Reshaping an antibody interface against the Veg protein

The starting design is an antibody Fv that sits against the strands of Veg, a protein from the Terrabacteria group, and reaches its adjoining loops. All structures and outcomes here are computed predictions, and none comes from an experiment.

The target, possibly one domain of the protein: MNLDIIKEKISSSIGKNVKITVYGLRNKINFYEGTIYKTYPNIFTILINNEEKSFAYRDIATKDIKITYF

The starting design: VH: EVQLVESGPALVKPTQTLTLTCSFSGFSLDTSDGGVSWIRQPPGKALEWLALILDDDDIKYITYSSSLKTRLTISKDTSKSQVVLTMTNMDPVDTATYYCARLRIYYSEPALAFDLWGRGTLVTVSS VL: QPVLTQPPSASGTPGQRVTISCSGSSSNIGSNAVSWYQQVPGTAPKLLIYGNNKRPSGVPDRFSGSKSATSASLAISGLQSEDEADYYCAARDDSSSELVVFGGGTKLTVL

Here is the predicted structure of the unmutated complex.
């Protein structure tokens, strides 16, 4: 997946609701739900109960995280 | 009608490989909201989680019970709406009812729970 | 051995309130949401509570869950004869490779 395409999708999705799954080794899997809030050169944030959590665009490209819009 | 149905042999001899199939209908595994697990219960004993598969069009994630992982393989047959578990080197202590169950992910909590269970299939391991 | 500890049995009479405890540690109940399952003898388990205290559709509000520190509790008010079953708590355990660990189960008898 091209990083520029990923960055453009996230940028055009500010304010949209998302579910994010973070895959880890063994049984380390984490789940987040919030709205896309701010974008930066290498990361973006979502709001979860008024707190920001950051994610890297490259982790979408490597499939270390999955993002689902709803 | 949302269902999970387990199928496989009722009797397996020690050292043989067990193959169990979970056929599901009325829902799809191509969402981020859940997956399929196998859970077993020896007669009169507690539930024991075995394996999970989360397999959608984008990402496949598989994890196993640490004590049994060298004996377990879980896979999805997308052409048949089925999840398959194999367990090698069966032993009489593996005699149990084997359930497949849908794992649901509640992202906002967050929480995990098995919100749908098959009826179970009894597998006896005996000479 | 189950990581989560439940009393092996509990009992009550119709109309009473019964609680079933589930004791764990900071790596499971202390850090992760608890779910509860009901298993009527001869049947598959059924989800009763998720997210510590939430009921899926179709579960009566006389079933309630709670959590404090590293312990969880299932309460059944207005006990009915059909509540006679085995009850299991479950949680994720961060200290192991186990996605879910189950309690040992509590057999509830309705007298």
């Amino acid at each position: 997946m091209n990083l520029d395409i990923i960055k453009e999708k996230i940028s055009s999705s500010i304010g949209k609701n998302v579910k994010i799954t973070v895959y880890g080794l063994r049984n380390k899997i984490n789940f987040y739900e919030g709205t896309i809030y701010k974008t930066y050169p290498n990361i973006f944030t979502i709001l979860i109960n008024n707190e920001e959590k950051s994610f890297a665009y490259r982790d979408i490209a490597t499939k270390d995280i999955k993002i689902t819009y709803f | 009608e949302v269902q999970l149905v387990e199928s496989g042999p009722a009797l397996v001899k020690p050292t043989q490989t067990l193959t169990l199939t979970c056929s599901f209908s009325g829902f799809s595994l191509d969402t981020s909201d859940g997956g399929v697990s196998w859970i077993r219960q020896p007669p009169g004993k507690a539930l024991e989680w075995l394996a999970l598969i989360l397999d959608d069009d984008d990402i496949k994630y598989i994890t196993y019970s640490s004590s049994l992982k060298t004996r377990l393989t879980i896979s999805k047959d997308t052409s048949k709406s089925q999840v398959v578990l194999t367990m090698t080197n069966m032993d009489p202590v593996d005699t149990a009812t084997y359930y497949c169950a849908r794992l649901r992910i509640y992202y906002s909590e967050p929480a995990l729970a098995f919100d749908l269970w098959g009826r179970g299939t009894l597998v006896t391991v005996s000479s | 051995q189950p990581v989560l500890t439940q009393p092996p049995s509990a009992s009550g009479t119709p109309g009473q309130r019964v609680t079933i405890s589930c004791s764990g540690s900071s790596s499971n109940i202390g850090s992760n949401a608890v779910s509860w399952y009901q298993q009527v003898p001869g049947t598959a388990p059924k989800l009763l509570i998720y997210g510590n205290n939430k009921r899926p559709s179709g579960v009566p509000d006389r079933f309630s869950g709670s959590k404090s520190a590293t312990s969880a509790s299932l309460a059944i008010s207005g006990l009915q004869s059909e509540d006679e079953a085995d009850y299991y708590c479950a949680a994720r355990d961060d200290s192991s490779s186990e996605l879910v660990v189950f309690g040992g189960g509590t057999k509830l008898t309705v007298l």

Numbering is sequential along each chain. H: and L: mark the binder's heavy and light chains, and target residues have no prefix.

In CDR-H3, H:I105, H:Y107 and H:L112 gather around the target's F31. H:I59 and H:Y61 lie against Y23, while H:D33 and H:D56 form salt bridges with K19 and K66, respectively. CDR-L3 and the framework residue H:T63 meet the loop at N27. Each variant is built from and compared with the parent sequence, the best design up to that point.

The first variant combines H:Y107D, H:S108F, H:L112Q and L:L99I, and comes out far behind in the prediction. In the parent, H:Y107 covers K19, I20, F31 and Y32 and hydrogen-bonds to T21. The variant cannot be placed reliably, so its contacts are unknown, but aspartate and glutamine plausibly remove nonpolar cover from F31.

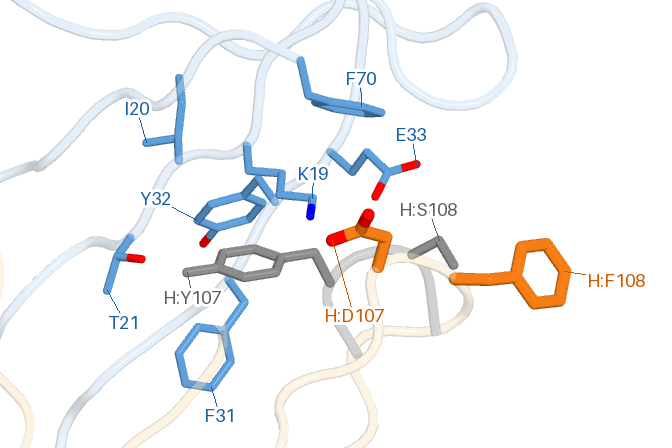
H:Y107D and H:S108F are laid onto the parent's pose near K19, F31 and E33, with old side chains gray, new ones orange and target residues blue. Only one of the repeated predictions is pictured each time, with dashes for its possible hydrogen bonds; the text follows the consensus of the predictions, so the two can differ.

With H:Y61V, H:S108L, H:L112K and L:R92F, the modelled interaction gets much weaker. No dependable pose emerges. Valine is shorter than the tyrosine that spans Y23 and I29, and phenylalanine cannot supply arginine's hydrogen bonds to the backbone of N27 and I29. Either loss could matter.

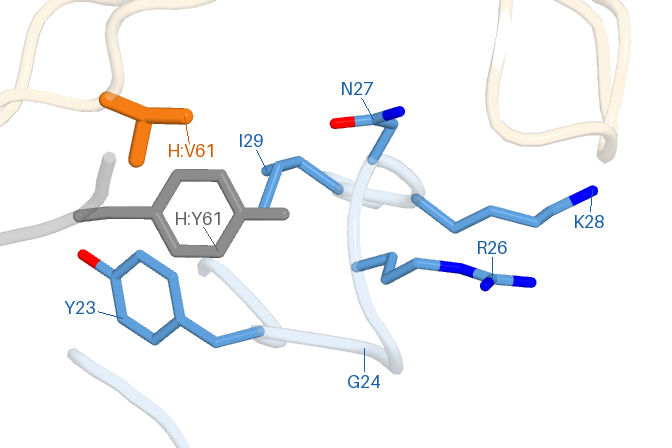
H:Y61V is shown with Y23, G24 and I29.

The pair H:S32D and H:P110S is predicted to be harmful. H:S32 hydrogen-bonds to T68, whereas the aspartate finds no lasting partner. H:S110 gains a hydrogen bond to the backbone of F31, a residue the proline only grazes, but L:R92 loses its bond to the N27 backbone. The gain apparently does not cover the losses.

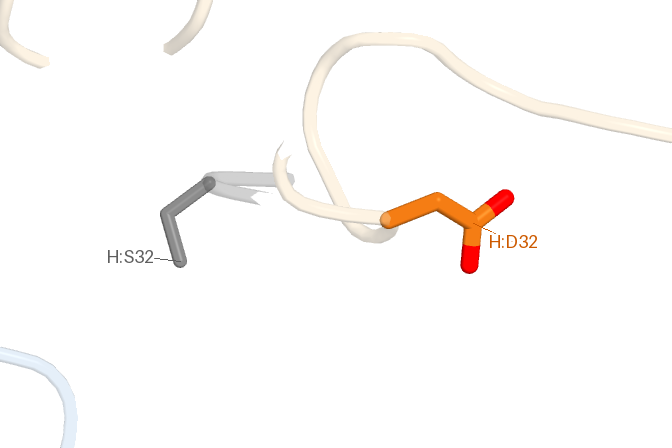
H:S32D is shown with the parent laid onto the variant's pose and no target residue near enough to draw.

A variant carrying H:S32N, H:Y107S, L:S97T and L:L99I is far less likely to bind, by the model. It has no well-defined placement. Serine keeps a hydroxyl at H:107 but gives up the ring that lies across the strands, a likely cost, although the other substitutions also alter partners of T68 and N27.

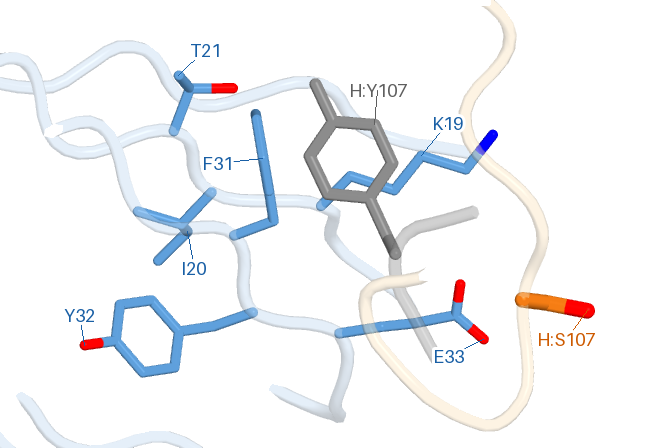
H:Y107S is laid onto the parent's pose beside K19, T21, F31 and Y32.

Together, H:D56A, H:I105Y, H:S108R and L:L99T are predicted to be severely damaging. The new pose is too uncertain to read. Alanine cannot keep the salt bridge to K66, and tyrosine may be too large for the place isoleucine occupies against F31.

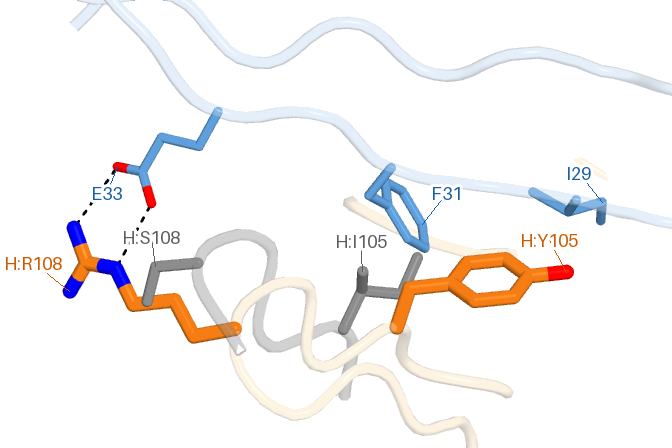
H:I105Y and H:S108R appear with I29, F31 and E33.

The set H:D58M, H:I59L, H:Y61R and H:I105R falls far behind in the prediction, without a credible pose. Arginines replace the side chains resting on Y23, I29 and F31, and an acid near K63 disappears. More positive charge probably suits this lysine-rich face poorly.

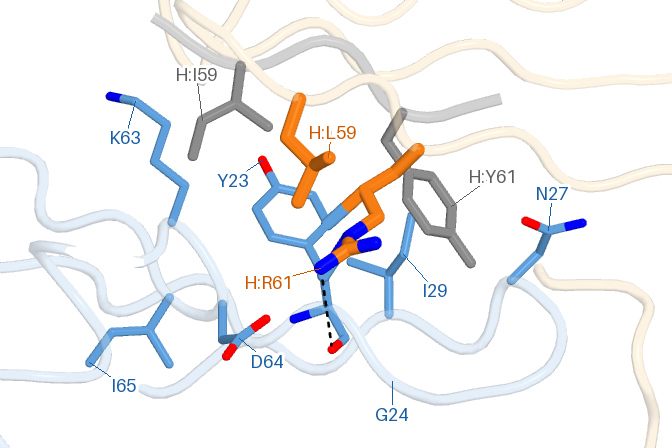
H:Y61R and H:I59L appear with Y23, I29 and K63.

With H:Y107F and L:S97D, the modelled interaction gets stronger. Phenylalanine stays against K19 and F31 without the hydrogen bond to T21, suggesting that the ring matters more than the hydroxyl. L:S97 has a backbone hydrogen bond with N27, whereas L:D97 lies against R26 and forms a salt bridge with it. Either substitution may supply the gain, and both enter the parent sequence.

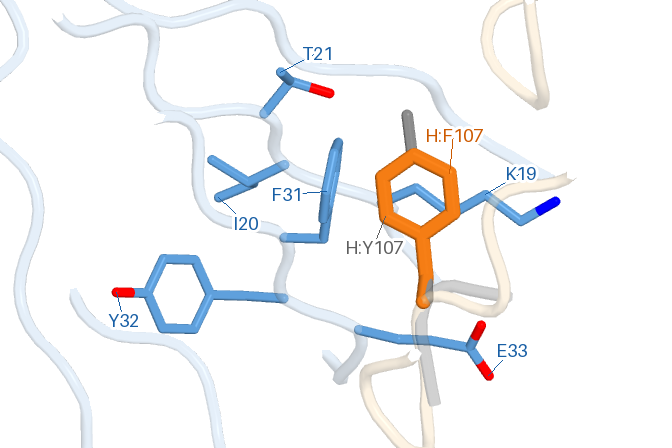
H:Y107F is shown among K19, I20, T21, F31 and Y32.

Combining H:I59L, H:Y61I, H:S108R and L:D97E makes binding less likely, by the model. H:L59 keeps K66 but shifts from Y23 and K63 toward T21, D64 and I65. H:I61 still meets Y23 and I29 but lacks the tyrosine's hydrogen bond to the G24 backbone. L:E97 trades the R26 salt bridge for a backbone bond with N27, while L:R92 loses its own bond there. A new salt bridge from H:R108 to E33 seems insufficient compensation.

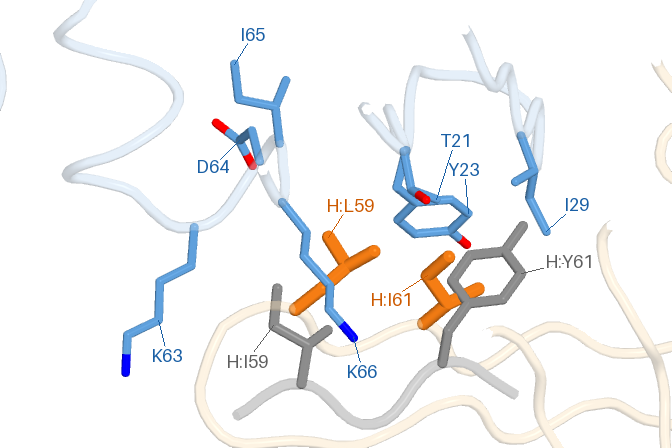
H:I59L and H:Y61I are shown with T21, Y23, I29 and K66.

The variant with H:D58E, H:P110G, H:L112F and L:E98D comes out ahead in the prediction and becomes the parent sequence. H:F112 rests on F31 as leucine did, and the other substituted residues remain at the fringe of the interface. Elsewhere, H:S32 gains contact with K66 and L:R92 loses its bond to the N27 backbone. An aromatic partner may suit F31 better, but the contacts do not settle the cause.

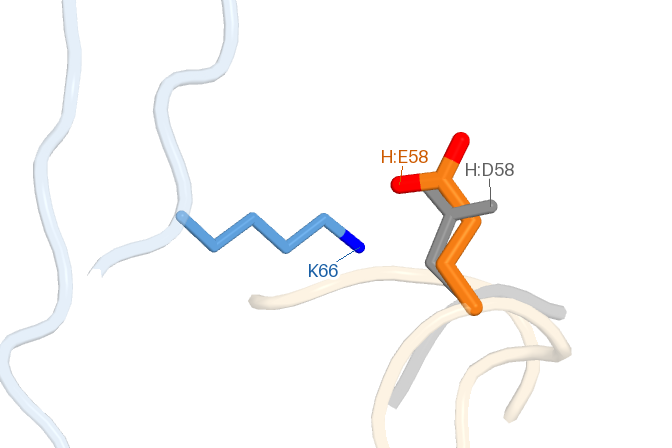
H:D58E is shown near K66.

Introducing H:S32L, H:D33K, H:Y61V and H:A111W is predicted to be very harmful, and leaves the pose unresolved. Lysine replaces the acid paired with K19, which could turn attraction into repulsion. The side chains that hydrogen-bond to T68 and the G24 backbone are also replaced.

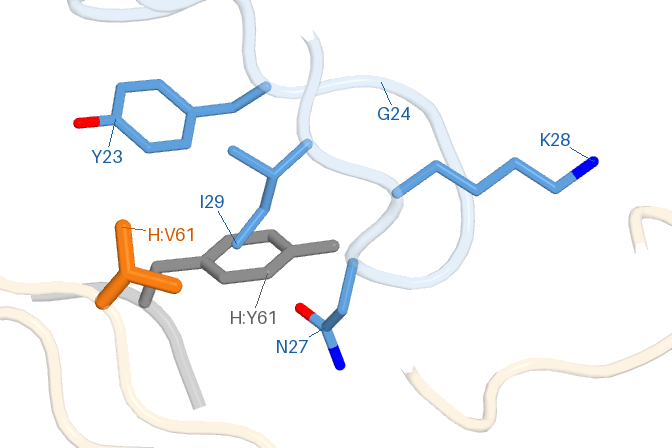
H:Y61V appears beside Y23, G24 and I29.

The substitutions H:S32V, H:R104K, H:E109Q and L:A33P are predicted to be advantageous, and all are carried forward. Serine at H:32 touches K66 and hydrogen-bonds to T68, whereas valine simply leans on T68. The other positions have no stable target contact before or after. H:E58 now forms a salt bridge with K66, so a small adjustment of the loops may contribute.

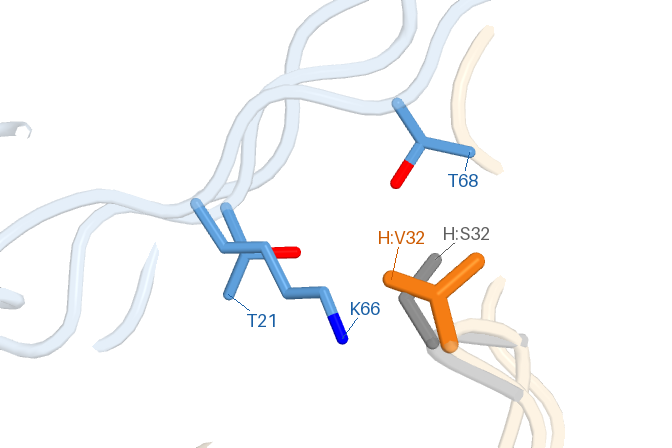
H:S32V is shown with T21, K66 and T68.

With H:D56E, H:E58G, H:I59L and L:D98Y, the modelled interaction becomes far weaker. H:E56 preserves its position's salt bridge to K66, but glycine removes the one from H:E58. H:L59 retains K63 while losing Y23 and K66, and L:D97 no longer lies against R26. H:Y61 gains a bond to the R26 backbone, and L:98 remains peripheral. Thinner contact around K66 and Y23 is a reasonable explanation.

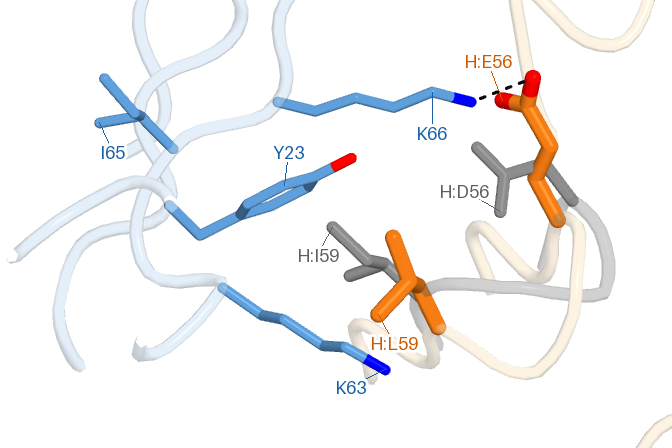
H:I59L and H:D56E appear with Y23, K63 and K66.

On its own, H:V36L is predicted to be tolerated, finishing about level with the parent, and is not kept. Neither side chain holds a contact with the target. L:R92 gains contact with K28 while H:D33 loses its salt bridge to K19, changes that may offset each other.

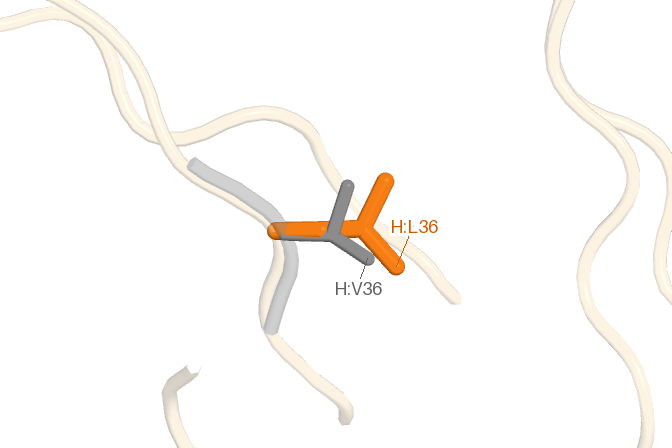
H:V36L is shown with no target residue near enough to draw.

The single substitution H:G34F is predicted to be helpful and joins the parent sequence. Neither residue engages the target steadily, although H:S108 now settles against E33. Replacing a flexible glycine might steady CDR-H1 or support neighbouring loops, but the contacts alone do not explain the gain.

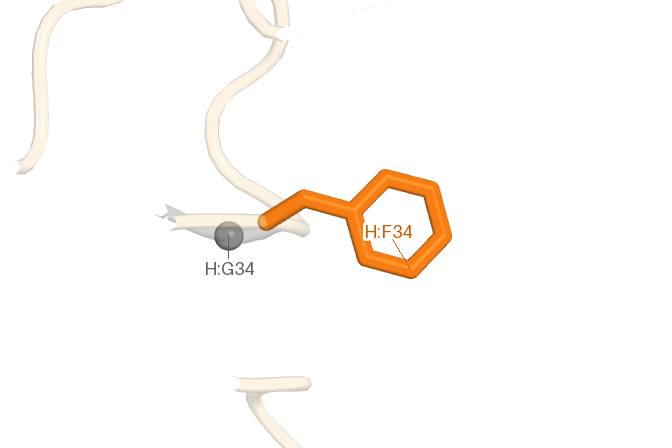
H:G34F is shown with no target residue within drawing range.

A variant with H:F107S, H:S108F, L:R92L and L:D98E is much less likely to bind, by the model. No trustworthy pose remains. It gives up both the ring covering K19, I20, F31 and Y32 and the arginine bonded to the I29 backbone, and either loss could be responsible.

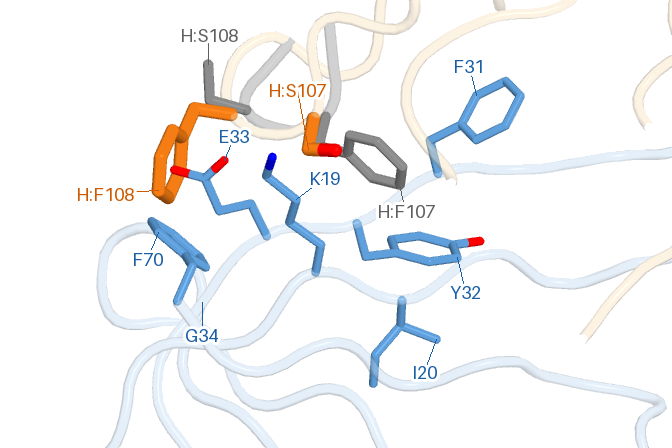
H:F107S and H:S108F are laid onto the parent's pose near K19, F31, Y32 and E33.

Made alone, H:I105Y is predicted to be highly damaging. Isoleucine sits against F31, and with tyrosine the binder has no reliable placement. The site probably lacks room for a larger ring with a polar tip. This substitution may also account for much of the loss in the earlier variant that contained it.

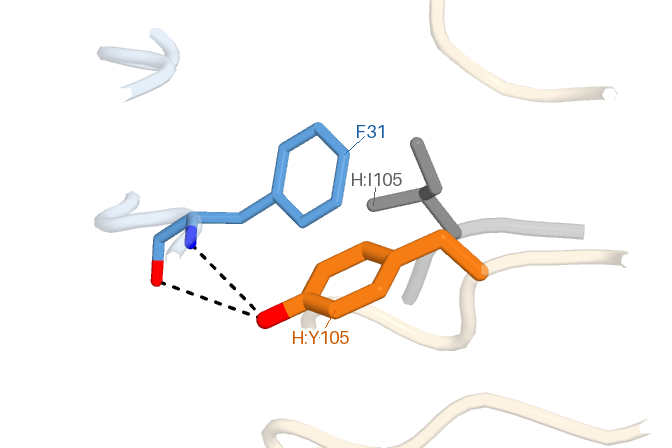
H:I105Y is shown beside F31.

The best design overall is the parent sequence that acquired H:G34F, and it comes out far ahead of the start in the prediction, with a confidently modelled interface. It also carries H:S32V, H:D58E, H:R104K, H:Y107F, H:E109Q, H:P110G, H:L112F, L:A33P, L:S97D and L:E98D.

The final design: VH: EVQLVESGPALVKPTQTLTLTCSFSGFSLDTVDFGVSWIRQPPGKALEWLALILDDDEIKYITYSSSLKTRLTISKDTSKSQVVLTMTNMDPVDTATYYCARLKIYFSQGAFAFDLWGRGTLVTVSS VL: QPVLTQPPSASGTPGQRVTISCSGSSSNIGSNPVSWYQQVPGTAPKLLIYGNNKRPSGVPDRFSGSKSATSASLAISGLQSEDEADYYCAARDDSSDDLVVFGGGTKLTVL

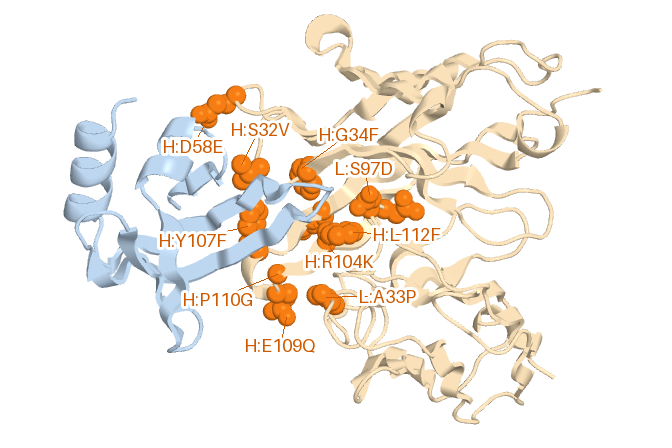
The whole final complex has the target in pale blue, the binder in pale orange and side chains that differ from the start as orange spheres.

Against this target, the predictions favor a nonpolar centre bordered by acids. Around F31, they favor isoleucine at H:105, an aromatic ring at H:107 and a hydrophobic residue such as phenylalanine at H:112. H:I59 and H:Y61 cover the patch at Y23 and I29. Acids at H:33, H:56, H:58 and L:97 face K19, K66 and R26, while L:R92 holds the I29 backbone and H:T63 bonds to N27. Valine fits at H:32 beside T68, and phenylalanine at H:34 appears to help indirectly.

The clearest thing to avoid is tyrosine at H:105. The predictions also disfavor small polar residues at H:107, polar or charged ones at H:112, replacement of H:I59, H:Y61 or L:R92, and removal of the acids facing the lysines, though these lessons rest on substitutions made in groups.